Side-chain variants of a minibinder against a bacterial NIPSNAP protein

A tryptophan on a helix of the target, a bacterial NIPSNAP protein, was the most distinctive residue of the site examined here. Near it lay phenylalanine, leucine and isoleucine side chains, along with threonines, arginines and acidic residues. An 85-residue minibinder met this surface with its first two helices. The structures and all effects on binding were computed, and none was measured.

Target sequence: MGEQGKTNIVAMWTATTPEQVDEGDRIFRSHAKWMEGHSRSGDTALLSYRISKGPRLTNPLDPSSERTGDTIFVLSEIYETPAGVTEHWRLATETWEDFPAFLDWSRDCGISTLHSGTVEHALW

Starting binder sequence: KSFAERIIEALHRLLKEALDNGDDDFFAFVLHPLVDVVEGSRLSKATLRSIERALEDLLRKATDPEQREAIQQALELAREARRRA

Folding the sequences together gives this model.
Amino acid sequence: MGEQGKTNIVAMWTATTPEQVDEGDRIFRSHAKWMEGHSRSGDTALLSYRISKGPRLTNPLDPSSERTGDTIFVLSEIYETPAGVTEHWRLATETWEDFPAFLDWSRDCGISTLHSGTVEHALW
Amino acid sequence: KSFAERIIEALHRLLKEALDNGDDDFFAFVLHPLVDVVEGSRLSKATLRSIERALEDLLRKATDPEQREAIQQALELAREARRRA
């Protein structure tokens, strides 16, 4: 129900320097503005978009553990179908001026990605 | 050069660097957009031939079987797209 069965991009970056954090902030301000141009209807529709940011902990299962000093960025995008993911990358390569900087930043921070996943369960 | 062609050149450079550095996660991350551009964009025959040459170059460098298979699949998609262009 809700977004179950839809297509999801999830990505996580770890920024380990103040410069990488500042660039991440700039990149995602640019990304959020650019994403406003994505279609909200049809089989390529963008259904939801989130960027979250927070500290990386030394023990991820213990919220009282020390902070490493690193910052985590997490992106989640949900599309009506896998065609939305293909359209997203086409638009990035054709229209997003910060895409080269985003790629360089992603290389520098390191990235873990779920490309074109299926939302297996959704509430509401 | 068009904006798309500049992006393709950047993707090619970054894929070569990822192979040289053994950064398999980043290689996979960058290869995905290249494949999506081939599938989703209306590219000229000349641009698609440039993508094919980039992928052939990567195939000569890559040694990991999974990476080689991914590059070959991308190359087949680019060749098919160029025939339709």
């Amino acid at each position: 129900m809700g977004e179950q069965g839809k297509t999801n991009i999830v990505a996580m970056w770890t920024a380990t320097t103040p410069e990488q954090v500042d660039e991440g902030d700039r990149i995602f301000r640019s990304h959020a503005k650019w994403m406003e141009g994505h279609s909200r209807s049809g089989d390529t529709a963008l259904l939801s978009y989130r960027i979250s940011k927070g500290p990386r902990l030394t023990n991820p299962l213990d919220p009282s553990s020390e902070r490493t000093g690193d910052t985590i960025f997490v992106l989640s995008e949900i599309y009506e179908t896998p065609a939305g993911v293909t359209e997203h990358w086409r638009l990035a390569t054709e229209t997003w001026e910060d895409f080269p900087a985003f790629l360089d930043w992603s290389r520098d921070c390191g990235i873990s990605t779920l490309h074109s996943g299926t939302v297996e369960h959704a509430l509401w | 050069k068009s904006f798309a062609e500049r992006i393709i050149e950047a993707l090619h450079r970054l894929l070569k660097e990822a192979l040289d550095n053994g950064d398999d996660d980043f290689f996979a991350f960058v290869l995905h957009p290249l494949v999506d551009v081939v599938e989703g964009s209306r590219l000229s025959k000349a641009t698609l031939r440039s993508i094919e040459r980039a992928l052939e170059d990567l195939l000569r460098k890559a040694t990991d079987p999974e990476q080689r298979e991914a590059i070959q699949q991308a190359l087949e998609l680019a060749r098919e797209a160029r025939r339709r262009a």

In the starting model, binder helix 1 ran past target residues Thr93, Pro100, Leu103 and Arg107. Helix 2 covered the tryptophan, Trp89, and reached Ile111 on a target strand and His115 in a target loop. Each candidate was made from, and compared with, the best design up to that point, called the current lead.

The first candidate carried H32N in helix 2, where the histidine had rested against target His115. Predicted binding was essentially unchanged, and the starting design remained the current lead. Asn32 found no stable partner, which suggested that the contact between the histidines contributed little.

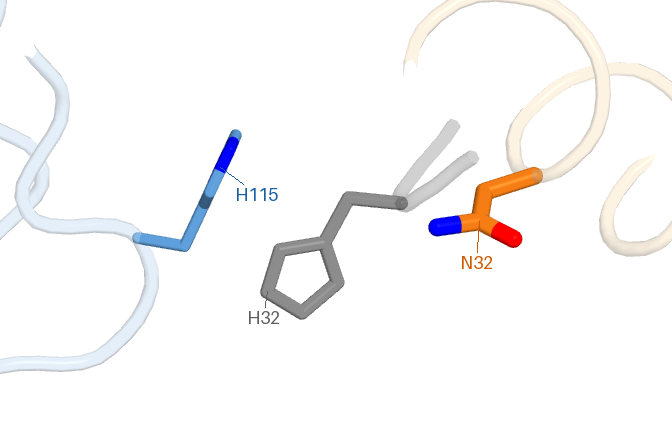
H32N beside target His115, with the old side chain in gray, the new one in orange and the target residue in blue. Here and below, any dashes link polar atoms that lie close in one sampled model; a bond that most other predictions lack is treated as absent in the text.

A10Q replaced a helix 1 alanine that had no lasting contact with the target. The mutation was predicted to improve binding greatly, and this candidate became the current lead. Gln10 lay against target Pro100 and Leu103 and formed hydrogen bonds with the Pro100 backbone and with Asp104. Glutamine probably spanned a gap that alanine could not, its methylene groups covering nonpolar surface while its amide reached polar partners.

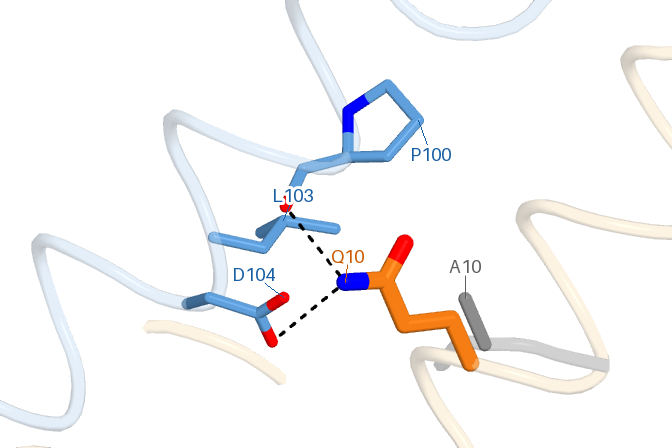
A10Q with target Pro100, Leu103 and Asp104.

D25M+F29I altered two positions in helix 2. Asp25 had only grazed target Ile111, whereas Phe29 had nestled among Trp89, Phe102, Ser106, Ile111 and Thr113. Predicted binding was far weaker, and the pair was dropped. No reliable bound arrangement emerged. A shorter, branched isoleucine may have failed to fill the space left by the ring, although the two mutations were not tested apart.

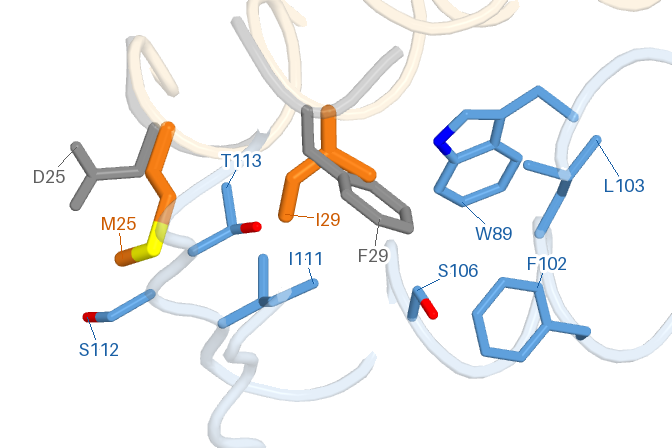
D25M+F29I laid onto the earlier design's pose, with target residues including Trp89, Phe102, Ile111 and Thr113.

H32N was then tried with Gln10 present, again replacing the histidine that touched target His115. The candidate was predicted to bind about as well as the current lead and was not kept. This time Asn32 stayed in contact with His115. The similar outcome with and without that contact pointed to a tolerant position.

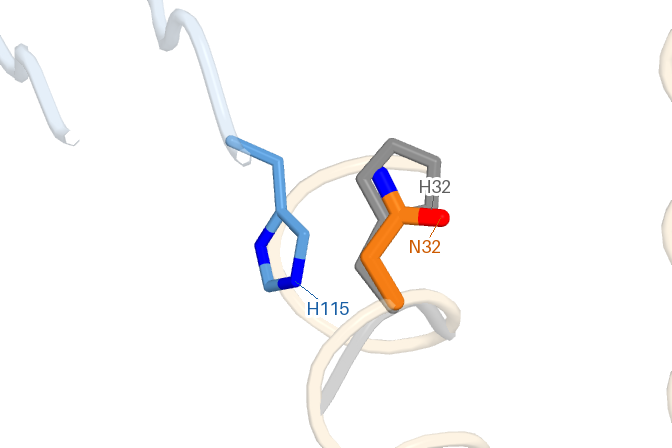
H32N in the Gln10 background, beside target His115.

F26N exchanged a helix 2 phenylalanine, which had leaned on target Ser106 and Arg107, for a small polar residue. It was predicted to impair binding severely and was set aside. Asn26 only brushed Arg107, and the binder shifted, with its Phe3 leaving target Thr93, Glu94 and Trp96 and its Ile7 meeting Glu94 and Thr95. An aromatic ring offers a broad face to an arginine side chain, and this packing had probably helped hold the binder in register.

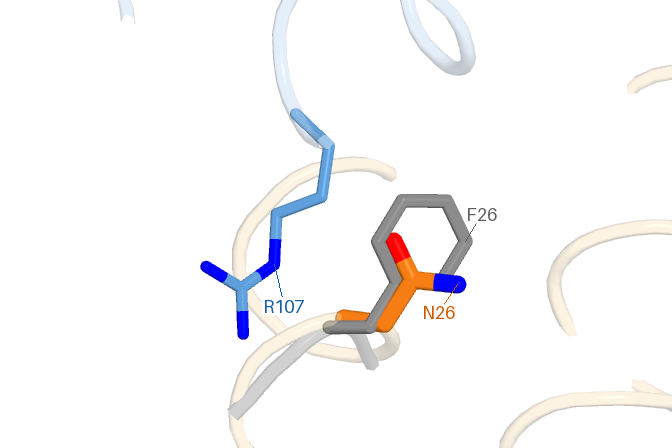
F26N near target Arg107, with the old binder laid onto the new pose.

In V37H, the helix 2 valine that sat against target Thr93 became histidine. This candidate was predicted to bind worse, so valine stayed. His37 formed a hydrogen bond with Thr93 and also touched Glu94, while binder Phe3 lost contact with target Thr93 and Trp96. The new bond may not have repaid the cost of removing water from a larger, polar side chain.

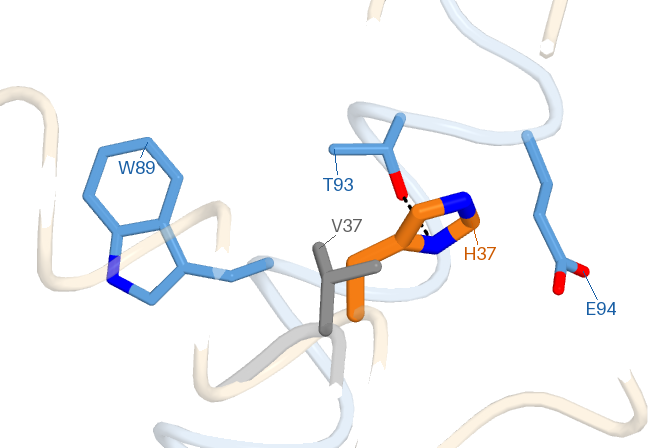
V37H with target Trp89, Thr93 and Glu94.

L11P+H32D changed one residue in each helix. Leu11 had contacted target Leu103, and His32 had contacted His115. Predicted binding was stronger, and both mutations passed into the current lead. Pro11 had no stable target contact, and Asp32 remained against His115. Near the binder's amino terminus, Lys1 reached target Pro100 and Arg6 formed hydrogen bonds with the backbone of Ala92 and Thr93, while binder Phe3 withdrew from Thr93, Trp96 and Glu97. Proline usually distorts a helix and may here have repositioned this segment usefully, or aspartate may have suited the neighboring histidine. Neither mutation could be credited alone.

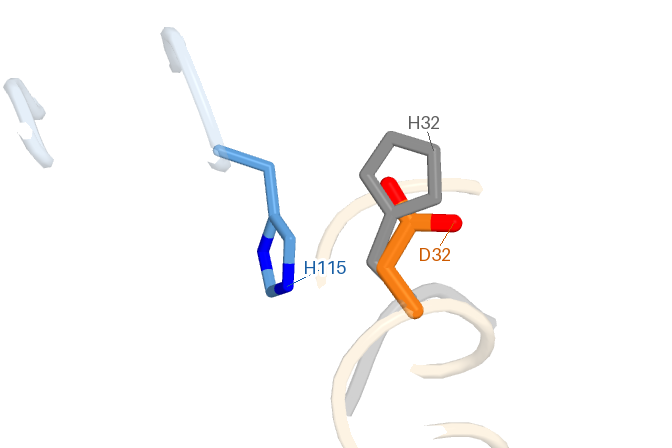
The H32D mutation of L11P+H32D, beside target His115.

I7V removed a methyl group from the helix 1 isoleucine that lay on target Thr93. No appreciable change in binding was predicted, and the current lead stood. Val7 scarcely reached Thr93, so close packing there appeared dispensable in this background.

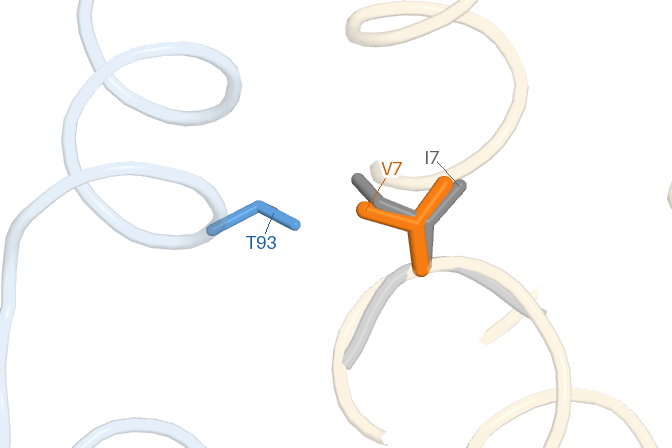
I7V next to target Thr93.

F29M+P33F acted on successive turns of helix 2. Phe29 had touched target Trp89, Phe102, Leu103, Ser106, Ile111 and Thr113, and Pro33 had touched Trp89 and His115. The pair was predicted to impair binding greatly and was discarded. The binder could not be placed on the target with confidence. As with D25M+F29I, loss of the Phe29 ring was a plausible cause, but a phenylalanine at position 33 might also have crowded Trp89.

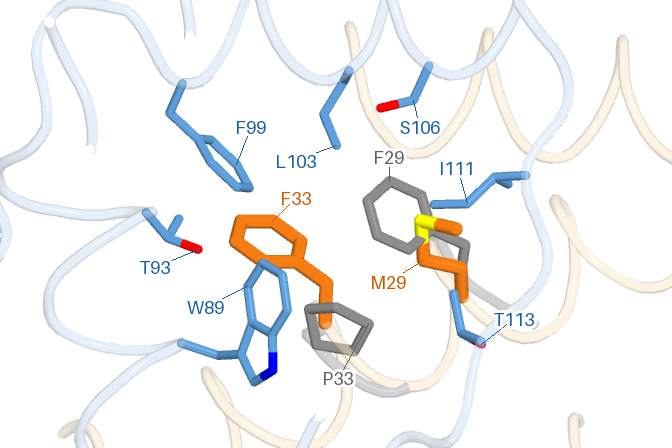
F29M+P33F laid onto the earlier design's pose, with target residues including Trp89, Phe99, Leu103 and Ile111.

E17F put an aromatic ring in place of the helix 1 glutamate that formed a salt bridge with target Arg107. The candidate was predicted to bind far worse, and glutamate was retained. There was no dependable model of the complex from which to read new contacts. Possible causes were the lost charge pair and the arrival of a bulky nonpolar group beside a charged part of the target.

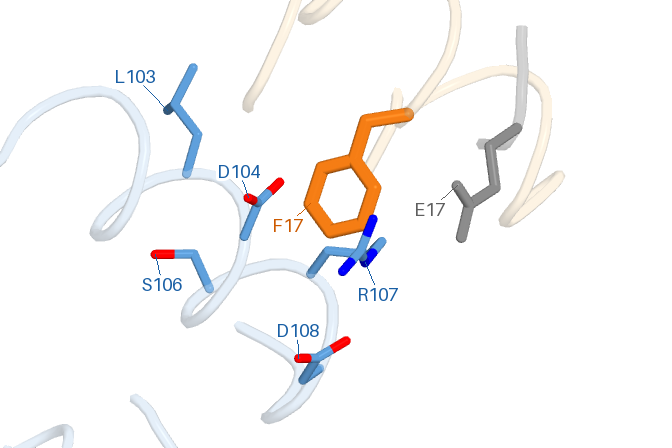
E17F laid onto the earlier design's pose, with target residues including Asp104, Arg107 and Asp108.

L14P introduced another proline into helix 1, replacing a leucine that packed against target Leu103 and Arg107. Predicted binding was much weaker, and the mutation was not adopted. The binder's position on the target was left uncertain. Proline would remove most of the leucine's nonpolar surface and, lacking a backbone amide hydrogen, may have disrupted a helix that already held Pro11 one turn away.

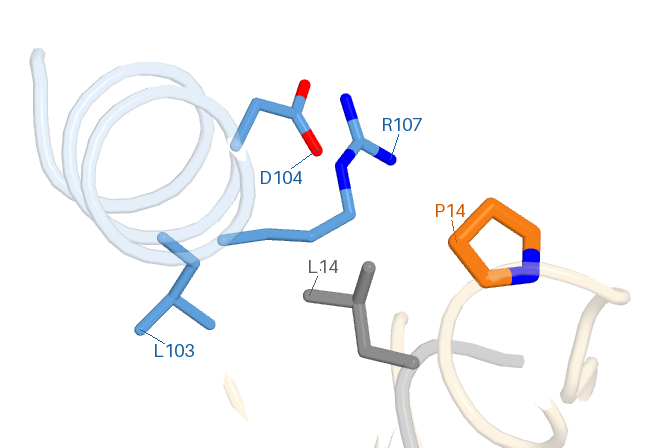
L14P laid onto the earlier design's pose, with target Leu103, Asp104 and Arg107.

P33I replaced the helix 2 proline that touched target Trp89 and His115. It was predicted to improve binding and was carried into the current lead. Ile33 kept the Trp89 contact and met Phe99 in place of His115. A branched aliphatic side chain probably fitted these aromatic residues more fully, and removing the proline may also have steadied the helix.

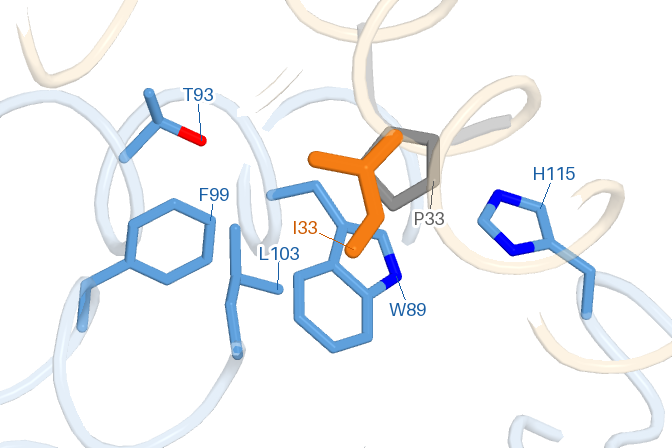
P33I with target Trp89, Thr93, Phe99, Leu103 and His115.

I33V+D36N shortened that isoleucine, the partner of target Trp89 and Phe99, and neutralized a helix 2 aspartate. Asp36 had formed hydrogen bonds with target Thr86 and His115 and had lain against Thr86 and Trp89. The candidate was predicted to bind worse, and neither mutation was kept. Val33 touched the same aromatic residues, while Asn36 held the bond to Thr86 but lost the one to His115, which bonded to binder Asp32 instead. Binder Arg13 also came near the like charge of target Arg107. Looser packing, the missing carboxylate or this repulsion could each have contributed.

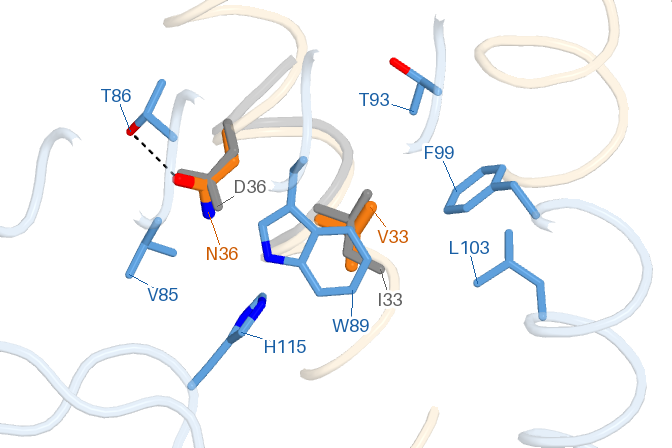
I33V+D36N with target residues including Thr86, Trp89, Phe99 and His115.

E17D kept the charge but reduced the reach of the helix 1 residue paired with target Arg107. Predicted binding stayed about level, leaving the current lead in place. Asp17 lost the salt bridge and made no other lasting contact. The bridge therefore seemed to matter little, and the E17F result more likely reflected the added ring or the removal of negative charge from this area.

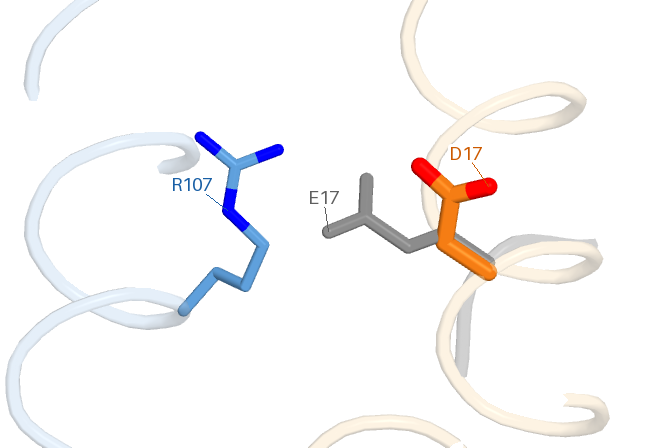
E17D near target Arg107.

K1L substituted leucine for the binder's amino-terminal lysine, which lay against target Pro100. The predicted effect on binding was negligible, and lysine was retained. Leu1 touched the same proline, suggesting that this contact needed only some aliphatic surface and no charge.

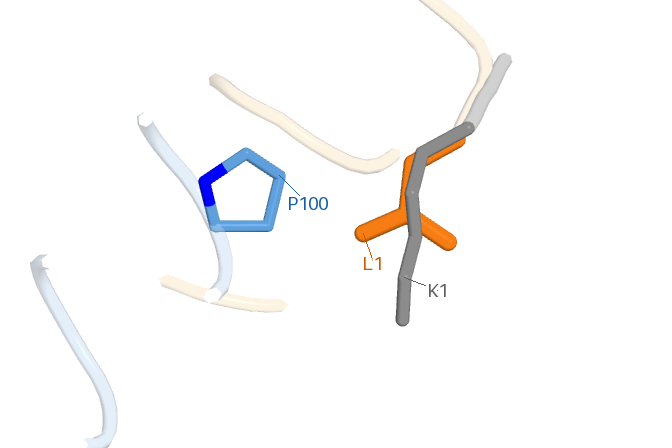
K1L beside target Pro100.

S41Y enlarged a binder loop serine that touched target Arg90 and formed a hydrogen bond with Glu94. Weaker binding was predicted, and the current lead was unchanged. Tyr41 kept both interactions, added a hydrogen bond to the Arg90 backbone and packed against Glu94. These contacts did not explain the decline.

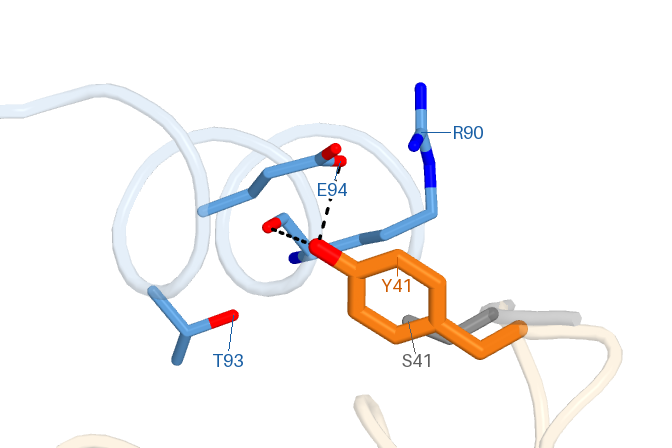
S41Y with target Arg90, Thr93 and Glu94.

D36E lengthened the helix 2 aspartate that bonded to target Thr86 and His115 and rested on Trp89. The candidate was predicted to bind neither appreciably better nor worse, so aspartate stayed. Glu36 preserved both hydrogen bonds and extended its packing to Val85 and His115. A carboxylate within reach of Thr86 and His115 appeared to serve at either length.

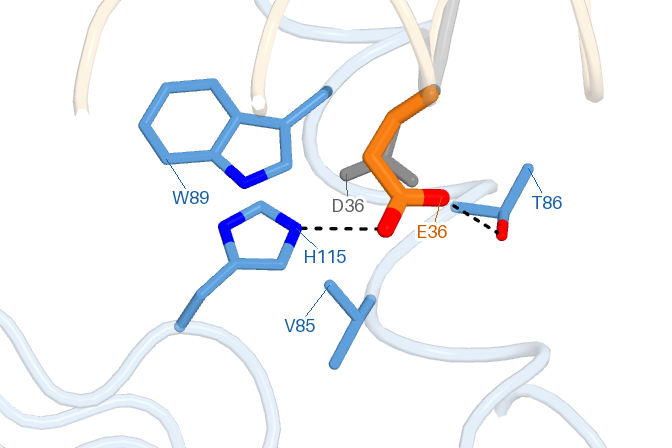
D36E with target Val85, Thr86, Trp89 and His115.

The best design of the series carried A10Q+L11P+H32D+P33I. It was predicted to bind far better than the starting design, and its interface was modelled with confidence.

Final binder sequence: KSFAERIIEQPHRLLKEALDNGDDDFFAFVLDILVDVVEGSRLSKATLRSIERALEDLLRKATDPEQREAIQQALELAREARRRA

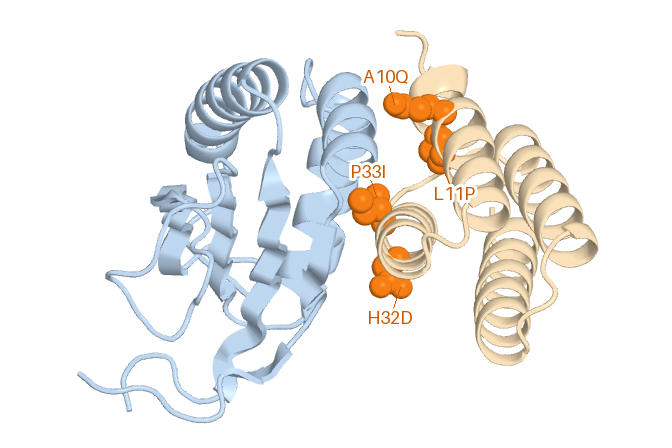
The whole final complex, with the target in pale blue, the binder in pale orange and the side chains that differ from the start as orange spheres.

Overall, the predictions favored a binder that covered target Trp89 and its nonpolar neighbors with well-fitted side chains from helix 2. These were phenylalanine at position 29, isoleucine at 33 against Trp89 and Phe99, and a compact valine at 37 against Thr93. Binder Phe26 and Leu14 extended this packing toward target Leu103, Ser106 and Arg107. The case for Phe29 rested on its contacts and on paired mutations only.

Among polar residues, the predictions most clearly favored glutamine at binder position 10, which reached the backbone of target Pro100 and the nearby Asp104. Either acidic residue served at positions 17 and 36, and serine was preferred to tyrosine at 41. Pro11 and Asp32 were favored as a pair, while positions 1, 7 and 32 tolerated the single substitutions tried.

The predictions argued against giving up the rings at binder positions 26 and 29, placing proline at 14, putting bulky rings at 17, 37 or 41, and combining a smaller residue at 33 with a neutral one at 36. Added hydrogen bonds did not ensure stronger predicted binding, and seemed to help when the side chain also suited the size and polarity of its surroundings.